Side-chain requirements of an antibody directed at a Gnk2-homologous domain

A site that combines charged side chains, an exposed aromatic ring and open loop backbone poses a mixed chemical problem: a binder must cover the nonpolar surface while replacing the hydrogen bonds that polar groups lose when water is displaced. The target here, a Gnk2-homologous domain-containing protein from Asteraceae, presented such a site to an antibody Fv.

Target sequence: MTRWCYYRWQMVVVAFMFMVFLTTPVTSQPQTNILITACSQANHTNLQNFYANLNSTFQDVRTQLSNNNTYFATAEQTRNSEAVYVMGQCRNYMSTMDCVACFDFADRVIRVCAGANGGRVVLDGCFLSFLSC

Starting design: VH: EVQLVESGAEVKKPGSSVKVSCKASGGTFSDYEFSWVRQAPGQGLEWMGGIDLETDTTNYAQKFQGRVTITADRSTSTVYMELSGLRSEDTAVYYCARSSGPYSLLAYALWGRGTLVTVSS VL: QSVLTQPPSASGTPGQRVTISCSGSSSKGLSNFVYWYQQLPGTAPKLLIYRDNKRPSGVPDRFSGSKSGTSASLAISGLRSEDEADYYCATVDLNGLALVFGGGTKLTVL

The predicted pose of the binder on its target:
Amino acid sequence: MTRWCYYRWQMVVVAFMFMVFLTTPVTSQPQTNILITACSQANHTNLQNFYANLNSTFQDVRTQLSNNNTYFATAEQTRNSEAVYVMGQCRNYMSTMDCVACFDFADRVIRVCAGANGGRVVLDGCFLSFLSC
Amino acid sequence: EVQLVESGAEVKKPGSSVKVSCKASGGTFSDYEFSWVRQAPGQGLEWMGGIDLETDTTNYAQKFQGRVTITADRSTSTVYMELSGLRSEDTAVYYCARSSGPYSLLAYALWGRGTLVTVSS
Amino acid sequence: QSVLTQPPSASGTPGQRVTISCSGSSSKGLSNFVYWYQQLPGTAPKLLIYRDNKRPSGVPDRFSGSKSGTSASLAISGLRSEDEADYYCATVDLNGLALVFGGGTKLTVL
């Protein structure tokens, strides 16, 4: 695990958030229209531990977004040198129910990345990103 | 060794329904997406739909929406596909397929042998 | 819905390199991931390439995938008689998280 990987992830996430949320139209609904789906070119080498860490971090983000007045959540799992960093964000005008529904759809879409060590999905209502180092 | 074992061949009359089973042996069942792909004689592959057992969600190809239902029984590690309103053009081999891993949506690395369904009057 | 177009047939001789193309017919082209399946006569399909250019474990490196803009290609180098099969490309249709197959290409090894 390297701190450079973590800082790179943070810089990409912050820049991407500003680009997307500043440049896309604000809509009230529906909020699951797919704008961007991207997967890293590199695959993770230890898929069992990687998938376990993804599952736990995605569950953590989902739980945070299930709280009222929470529109941004991050989670990490560094177990076994299989570090995974996850970020989820909803538009701040969404109900908790709509935010979680958007996250659940983004979670399904991002699974097309199939073992890639990074991915991101941008929907018109929410954003989901992960990176593993 | 993980295998997908499908039910046997069936002959059906137009207007009836067919339900094909696909039993997964070995390995974890609930972490995977399963799908059904059919192939009419001499024709290409046609994706019908799938079920993601981790999220309990189903997706169907638009062509089959309203006629196909995909379900699962976790206690028997079995996925089912039911197709209603059968027509002669539904005569095909029906394959079940499973994703290669828990986060490998739509990438089908494991396949059953196929079940021939013949629709004739 | 996306429609994928493949040539209905291709051929080559042993040792040759053969490519099989796959193109989208909509204005979107092939903006989403492409998958390749091999189907030997009388058998179930086999996943050959996923996410444009990745090989599952057990697929020889003489099979390769690529994608450029609106089209994708499967290349088979060092062609062998056992490569005679039908080859299908597939892509994700984002409107329903559905897989769409191309019409298939019958590869004949002369």

All structures and binding outcomes were computed predictions, and none was tested by experiment. Residues are numbered sequentially along each chain, not by an antibody convention.

In the starting model, CDR-H3 lay against target helix residues Tyr51 and Arg111 and loop residue Ala114, while the light chain met the target loop around Asn43. Each variant was made from the running best, initially the starting design.

(1) Light-chain Tyr50Thr replaced a framework residue that hydrogen-bonded to target Asn43 and rested against Ala114. Where this mutation was made, predicted affinity slipped, and it was not kept. The variant could not be placed reliably on the target, but threonine was probably too short to reach either partner.

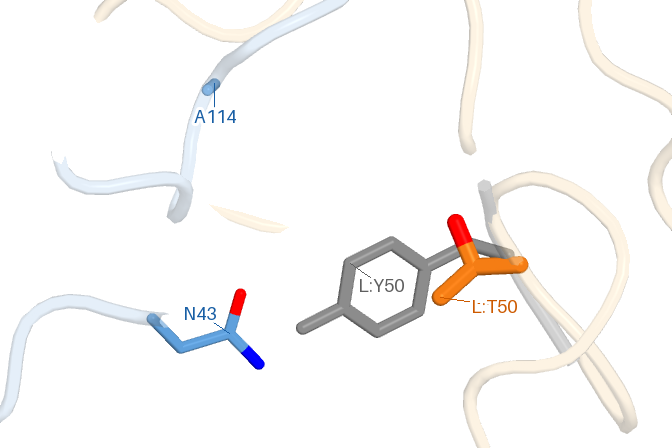
Light-chain Tyr50Thr beside target Asn43 and Ala114, with the old side chain in gray, the new one in orange and target residues in blue. Only one of the repeated predictions is pictured each time, with dashes for its possible hydrogen bonds; only those that persist from model to model count as bonds in the text.

(2) Heavy-chain Leu105Trp/Leu106Ile altered neighbouring CDR-H3 residues. Leu105 lay against target Arg111 and Val112 and shared a backbone hydrogen bond with Arg111, whereas Leu106 only grazed Val112. When assessed, the variant was predicted to underperform the running best by a wide margin, and it was discarded. No dependable pose emerged. The bulky indole may have disrupted the backbone pairing, although the mutations were not separated.

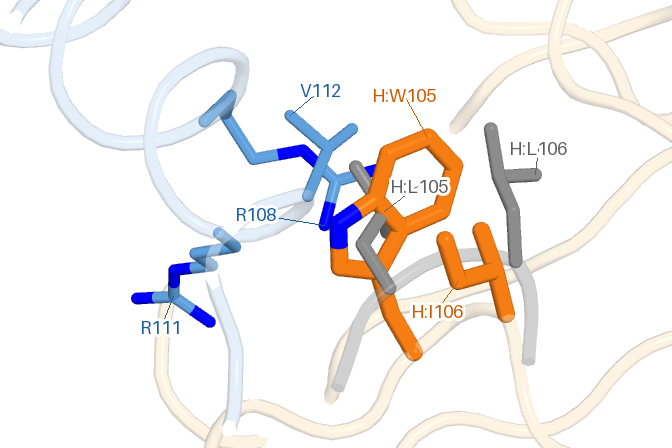
Heavy-chain Leu105Trp/Leu106Ile with target Arg108, Arg111 and Val112.

(3) Light-chain Phe33Trp/Leu94Val enlarged a CDR-L1 ring that contacted target Cys39 and Val112, and shortened a CDR-L3 leucine that brushed target Ile34. In the prediction, this mutant looked like a step backward and was set aside. Its placement was uncertain, so crowding by tryptophan remained only one possible cause.

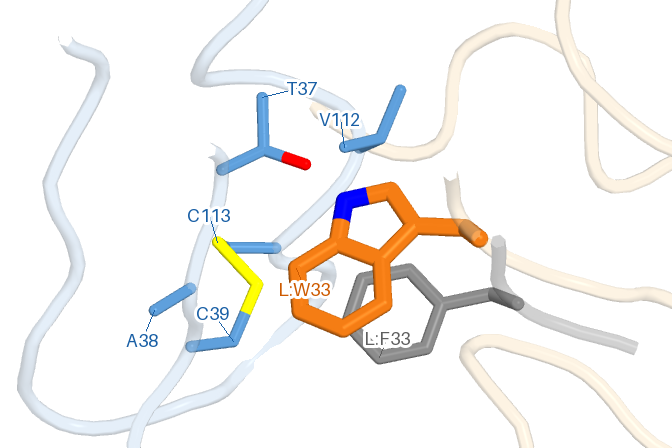
Light-chain Phe33Trp near target Thr37, Cys39, Val112 and Cys113.

(4) Light-chain Asp93Tyr changed a CDR-L3 residue with no steady target contact. The modelled hold on the target became far looser, and aspartate was retained. The variant had no trustworthy pose, and direct contacts did not explain the loss. The aspartate may have supported the shape of its own loop.

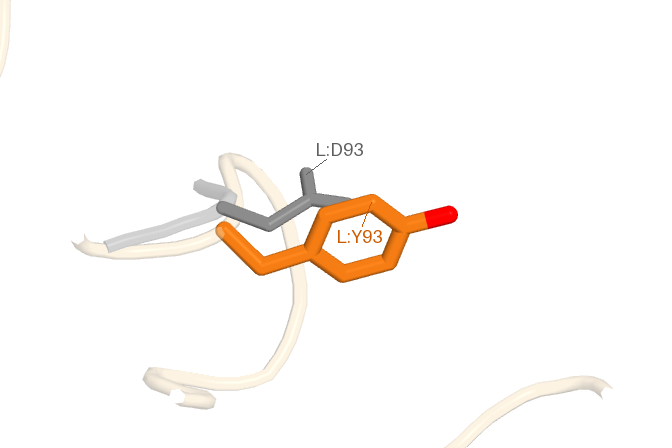
Light-chain Asp93Tyr laid onto the earlier design's pose, with no target residue close enough to draw.

(5) Heavy-chain Tyr103Pro replaced a CDR-H3 residue that nestled among target Tyr51, Leu54, Asn55, Phe58 and Arg111 and hydrogen-bonded to the backbones of Asn55 and Ala114. By prediction, the mutation probably left the antibody binding much less tightly, and it was dropped. New contacts could not be assigned. Proline lacks both the phenolic ring and a backbone NH, and it likely sacrificed packing while constraining the loop.

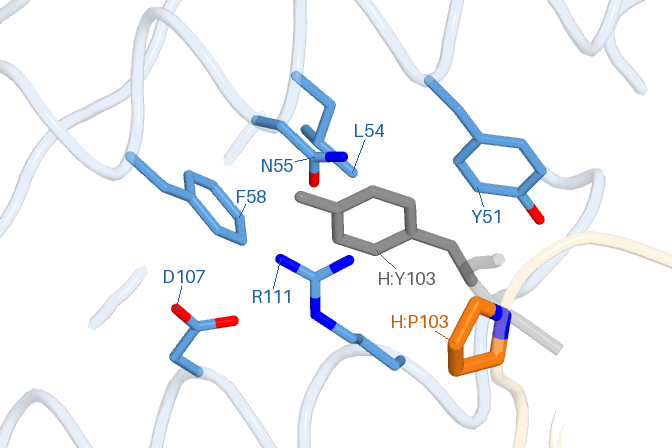
Heavy-chain Tyr103Pro among target Tyr51, Leu54, Asn55, Phe58 and Arg111.

(6) Heavy-chain Ser104Ala/light-chain Lys54Glu altered two hydrogen-bonding residues. The serine bonded to target Tyr51 and touched Ala114, and the CDR-L2 lysine bonded to the backbone of target Gln41. The pair was expected to make a far looser binder than the running best and was not carried forward. No convincing complex was obtained. Neither new side chain would ordinarily donate a hydrogen bond, so either could have been responsible.

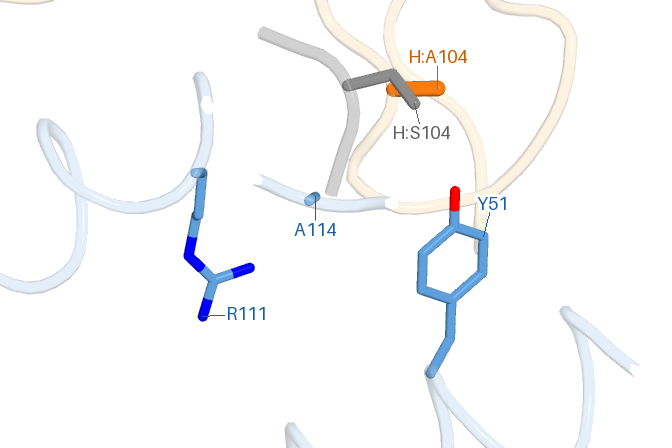
Heavy-chain Ser104Ala with target Tyr51, Arg111 and Ala114.

(7) Heavy-chain Asp52Asn/light-chain Leu94Ile made conservative changes to residues that only skimmed target Arg111 and Ile34, respectively. With both in place, computed affinity fell steeply, and the running best stood. The pose was unresolved, and such faint contacts explained little. Loss of negative charge near the target's arginines was plausible as a cause, as was a branched side chain distorting CDR-L3.

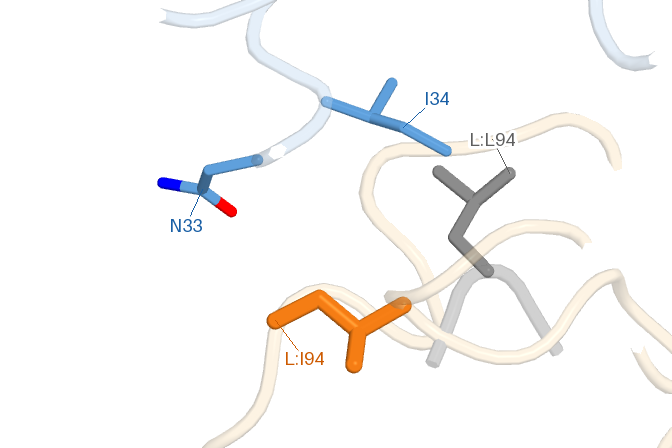
Light-chain Leu94Ile near target Asn33 and Ile34.

(8) Heavy-chain Ser104Asn exchanged the hydroxyl beside target Tyr51 and Ala114 for an amide. On assessment, the variant underperformed the running best in predicted binding and was rejected. Its geometry remained uncertain. Since asparagine can also form hydrogen bonds, the loss suggested that serine's small size or precise reach mattered here.

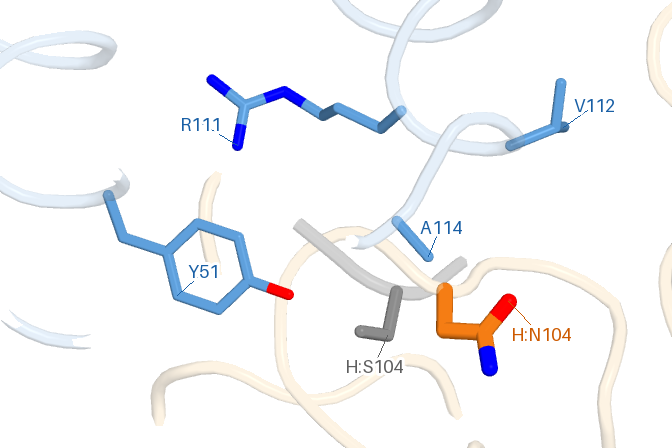
Heavy-chain Ser104Asn with target Tyr51, Arg111, Val112 and Ala114.

(9) Light-chain Phe33Asn put a small polar group in place of the ring against target Cys39 and Val112. In the model, this mutant looked like an improvement, and it became the running best. Asparagine only grazed those residues. Hydrogen bonds appeared from the heavy-chain Pro102 backbone to target Tyr51 and from light-chain Arg51 to the target Gln41 backbone. Those from light-chain Tyr50 to target Asn43 and light-chain Arg51 to the target Cys113 backbone disappeared. Less bulk may have let the Fv settle differently, consistent with the poorer tryptophan-containing variant.

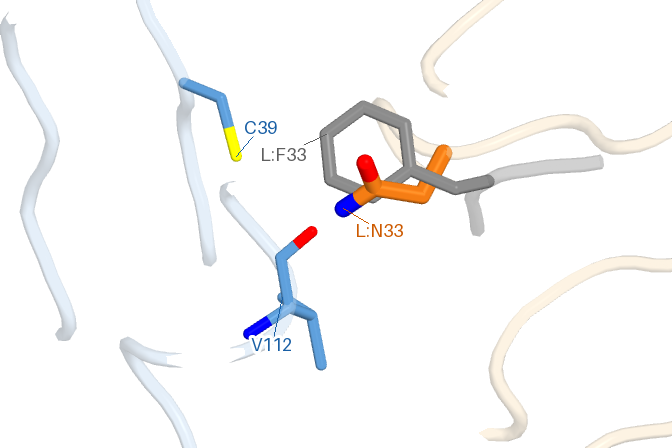
Light-chain Phe33Asn beside target Cys39 and Val112.

(10) Heavy-chain Thr55Asp added a charge at a CDR-H2 position resting on target Arg108. The predicted hold was neither appreciably tighter nor looser, so threonine stayed. The new aspartate and heavy-chain Asp52 both formed salt bridges with Arg108, but heavy-chain Glu54 lost its bridge to target Arg111, and CDR-H3 lost some contacts. Gains and losses apparently cancelled.

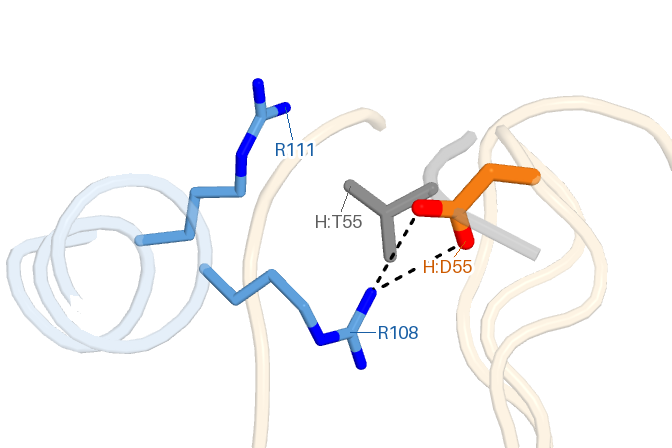
Heavy-chain Thr55Asp with target Arg108 and Arg111.

(11) Heavy-chain Gly101Tyr introduced a ring at a CDR-H3 position that had no persistent target contact. The mutation was predicted to make a tighter binder than the running best and was adopted. The tyrosine lay against target His44, Leu47, Tyr51, Ala114 and Gly115, and heavy-chain Pro102 also reached Leu47. Heavy-chain Asp52 gained a salt bridge to target Arg108. Filling vacant space between the target's helix and loops probably outweighed the contacts that heavy-chain Tyr103 lost with target Leu54 and Asn55.

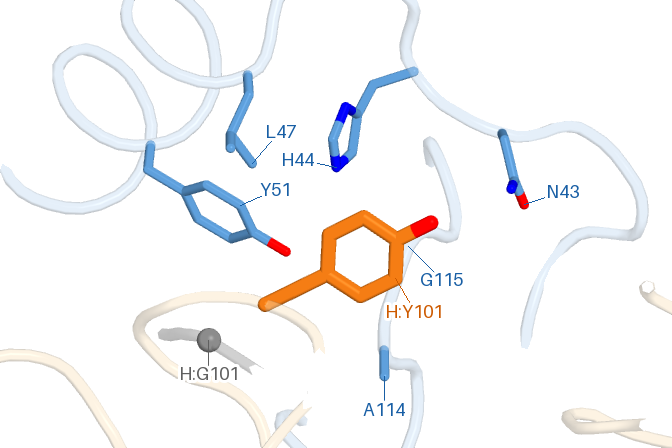
Heavy-chain Gly101Tyr among target His44, Leu47, Tyr51, Ala114 and Gly115.

(12) Light-chain Leu97Asn substituted an amide for a CDR-L3 leucine lying against target Arg108 and Val109. Where it was made, predicted affinity dropped sharply, and leucine was kept. Asparagine made no lasting target contact, and heavy-chain Tyr101 lost touch with target His44. Valine and the aliphatic stem of arginine likely formed a patch that needed a nonpolar partner.

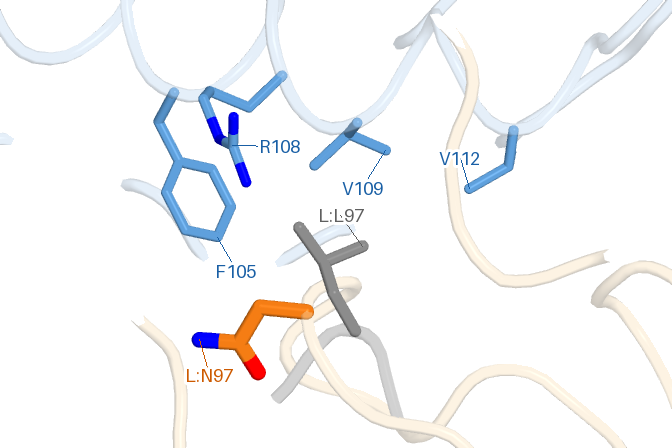
Light-chain Leu97Asn near target Phe105, Arg108, Val109 and Val112.

(13) Heavy-chain Thr55Ser/Ala107Leu trimmed a threonine that by then hydrogen-bonded to target Arg108, and extended a CDR-H3 alanine that scarcely reached target Ala114. The variant outperformed the running best in the computed assessment, and both mutations were carried forward. Leucine made fuller contact with Ala114, while serine only brushed Arg108, which gained a hydrogen bond from heavy-chain Thr57. Better nonpolar coverage may have helped, but neither mutation was tested alone.

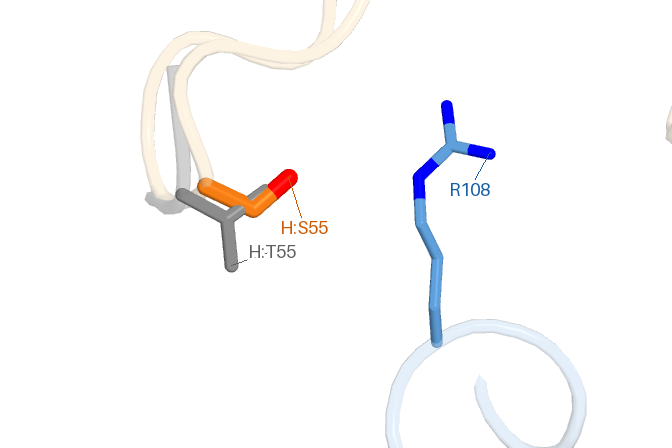
Heavy-chain Thr55Ser beside target Arg108.

(14) Heavy-chain Glu54Ser replaced the CDR-H2 glutamate that had originally paired with target Arg111 but no longer made steady contact. According to the prediction, the mutation probably left the antibody binding more tightly, and it was kept. Serine made no steady contact either, so contacts did not explain the gain. Removing an unpaired charge near the interface was one possible reason.

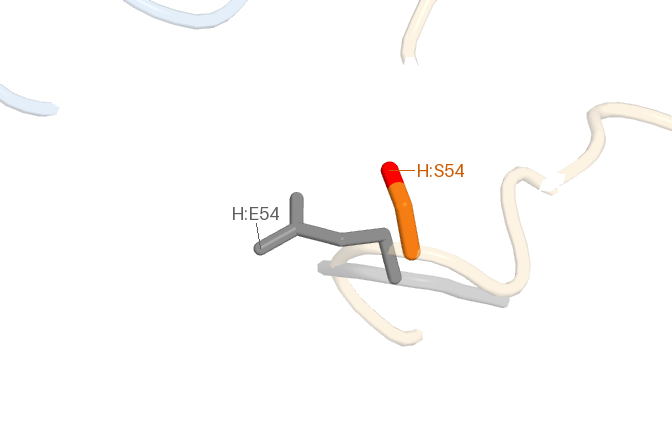
Heavy-chain Glu54Ser, with no target residue near enough to be shown.

The best design overall combined light-chain Phe33Asn with heavy-chain Glu54Ser/Thr55Ser/Gly101Tyr/Ala107Leu. Its predicted binding was far better than that of the start, and its interface was modelled with confidence.

Final design: VH: EVQLVESGAEVKKPGSSVKVSCKASGGTFSDYEFSWVRQAPGQGLEWMGGIDLSSDTTNYAQKFQGRVTITADRSTSTVYMELSGLRSEDTAVYYCARSSYPYSLLLYALWGRGTLVTVSS VL: QSVLTQPPSASGTPGQRVTISCSGSSSKGLSNNVYWYQQLPGTAPKLLIYRDNKRPSGVPDRFSGSKSGTSASLAISGLRSEDEADYYCATVDLNGLALVFGGGTKLTVL

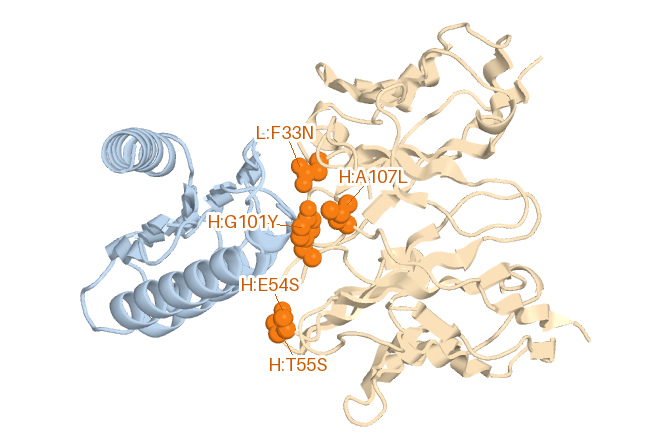
The whole final complex, with the target in pale blue, the binder in pale orange and side chains that differ from the start as orange spheres.

For this target, the predictions favored a CDR-H3 core of aromatic residues at heavy-chain positions 101 and 103 around target Tyr51, with Pro102 between them and a small hydroxyl at 104. Heavy-chain leucines at 105 and 107 covered target Arg111 and Ala114, and nonpolar light-chain Leu97 covered target Arg108 and Val109. Polar groups suited the rest of the light-chain interface: Tyr50, Arg51 and Lys54 hydrogen-bonded to the target loop from Ser40 to Asn43, and the compact Asn33 ultimately bonded to the target Val112 backbone.

The predictions disfavored shortening light-chain Tyr50, making light-chain Leu97 polar, putting tyrosine at light-chain 93, enlarging heavy-chain Ser104 or putting proline at heavy-chain 103. Paired mutations cautioned less directly against tryptophan at heavy-chain 105 or light-chain 33, and against altering the charge of heavy-chain Asp52 or light-chain Lys54. Despite the target's arginines, an added acid at heavy-chain 55 brought no predicted benefit, and the favored design carried small neutral side chains at both 54 and 55.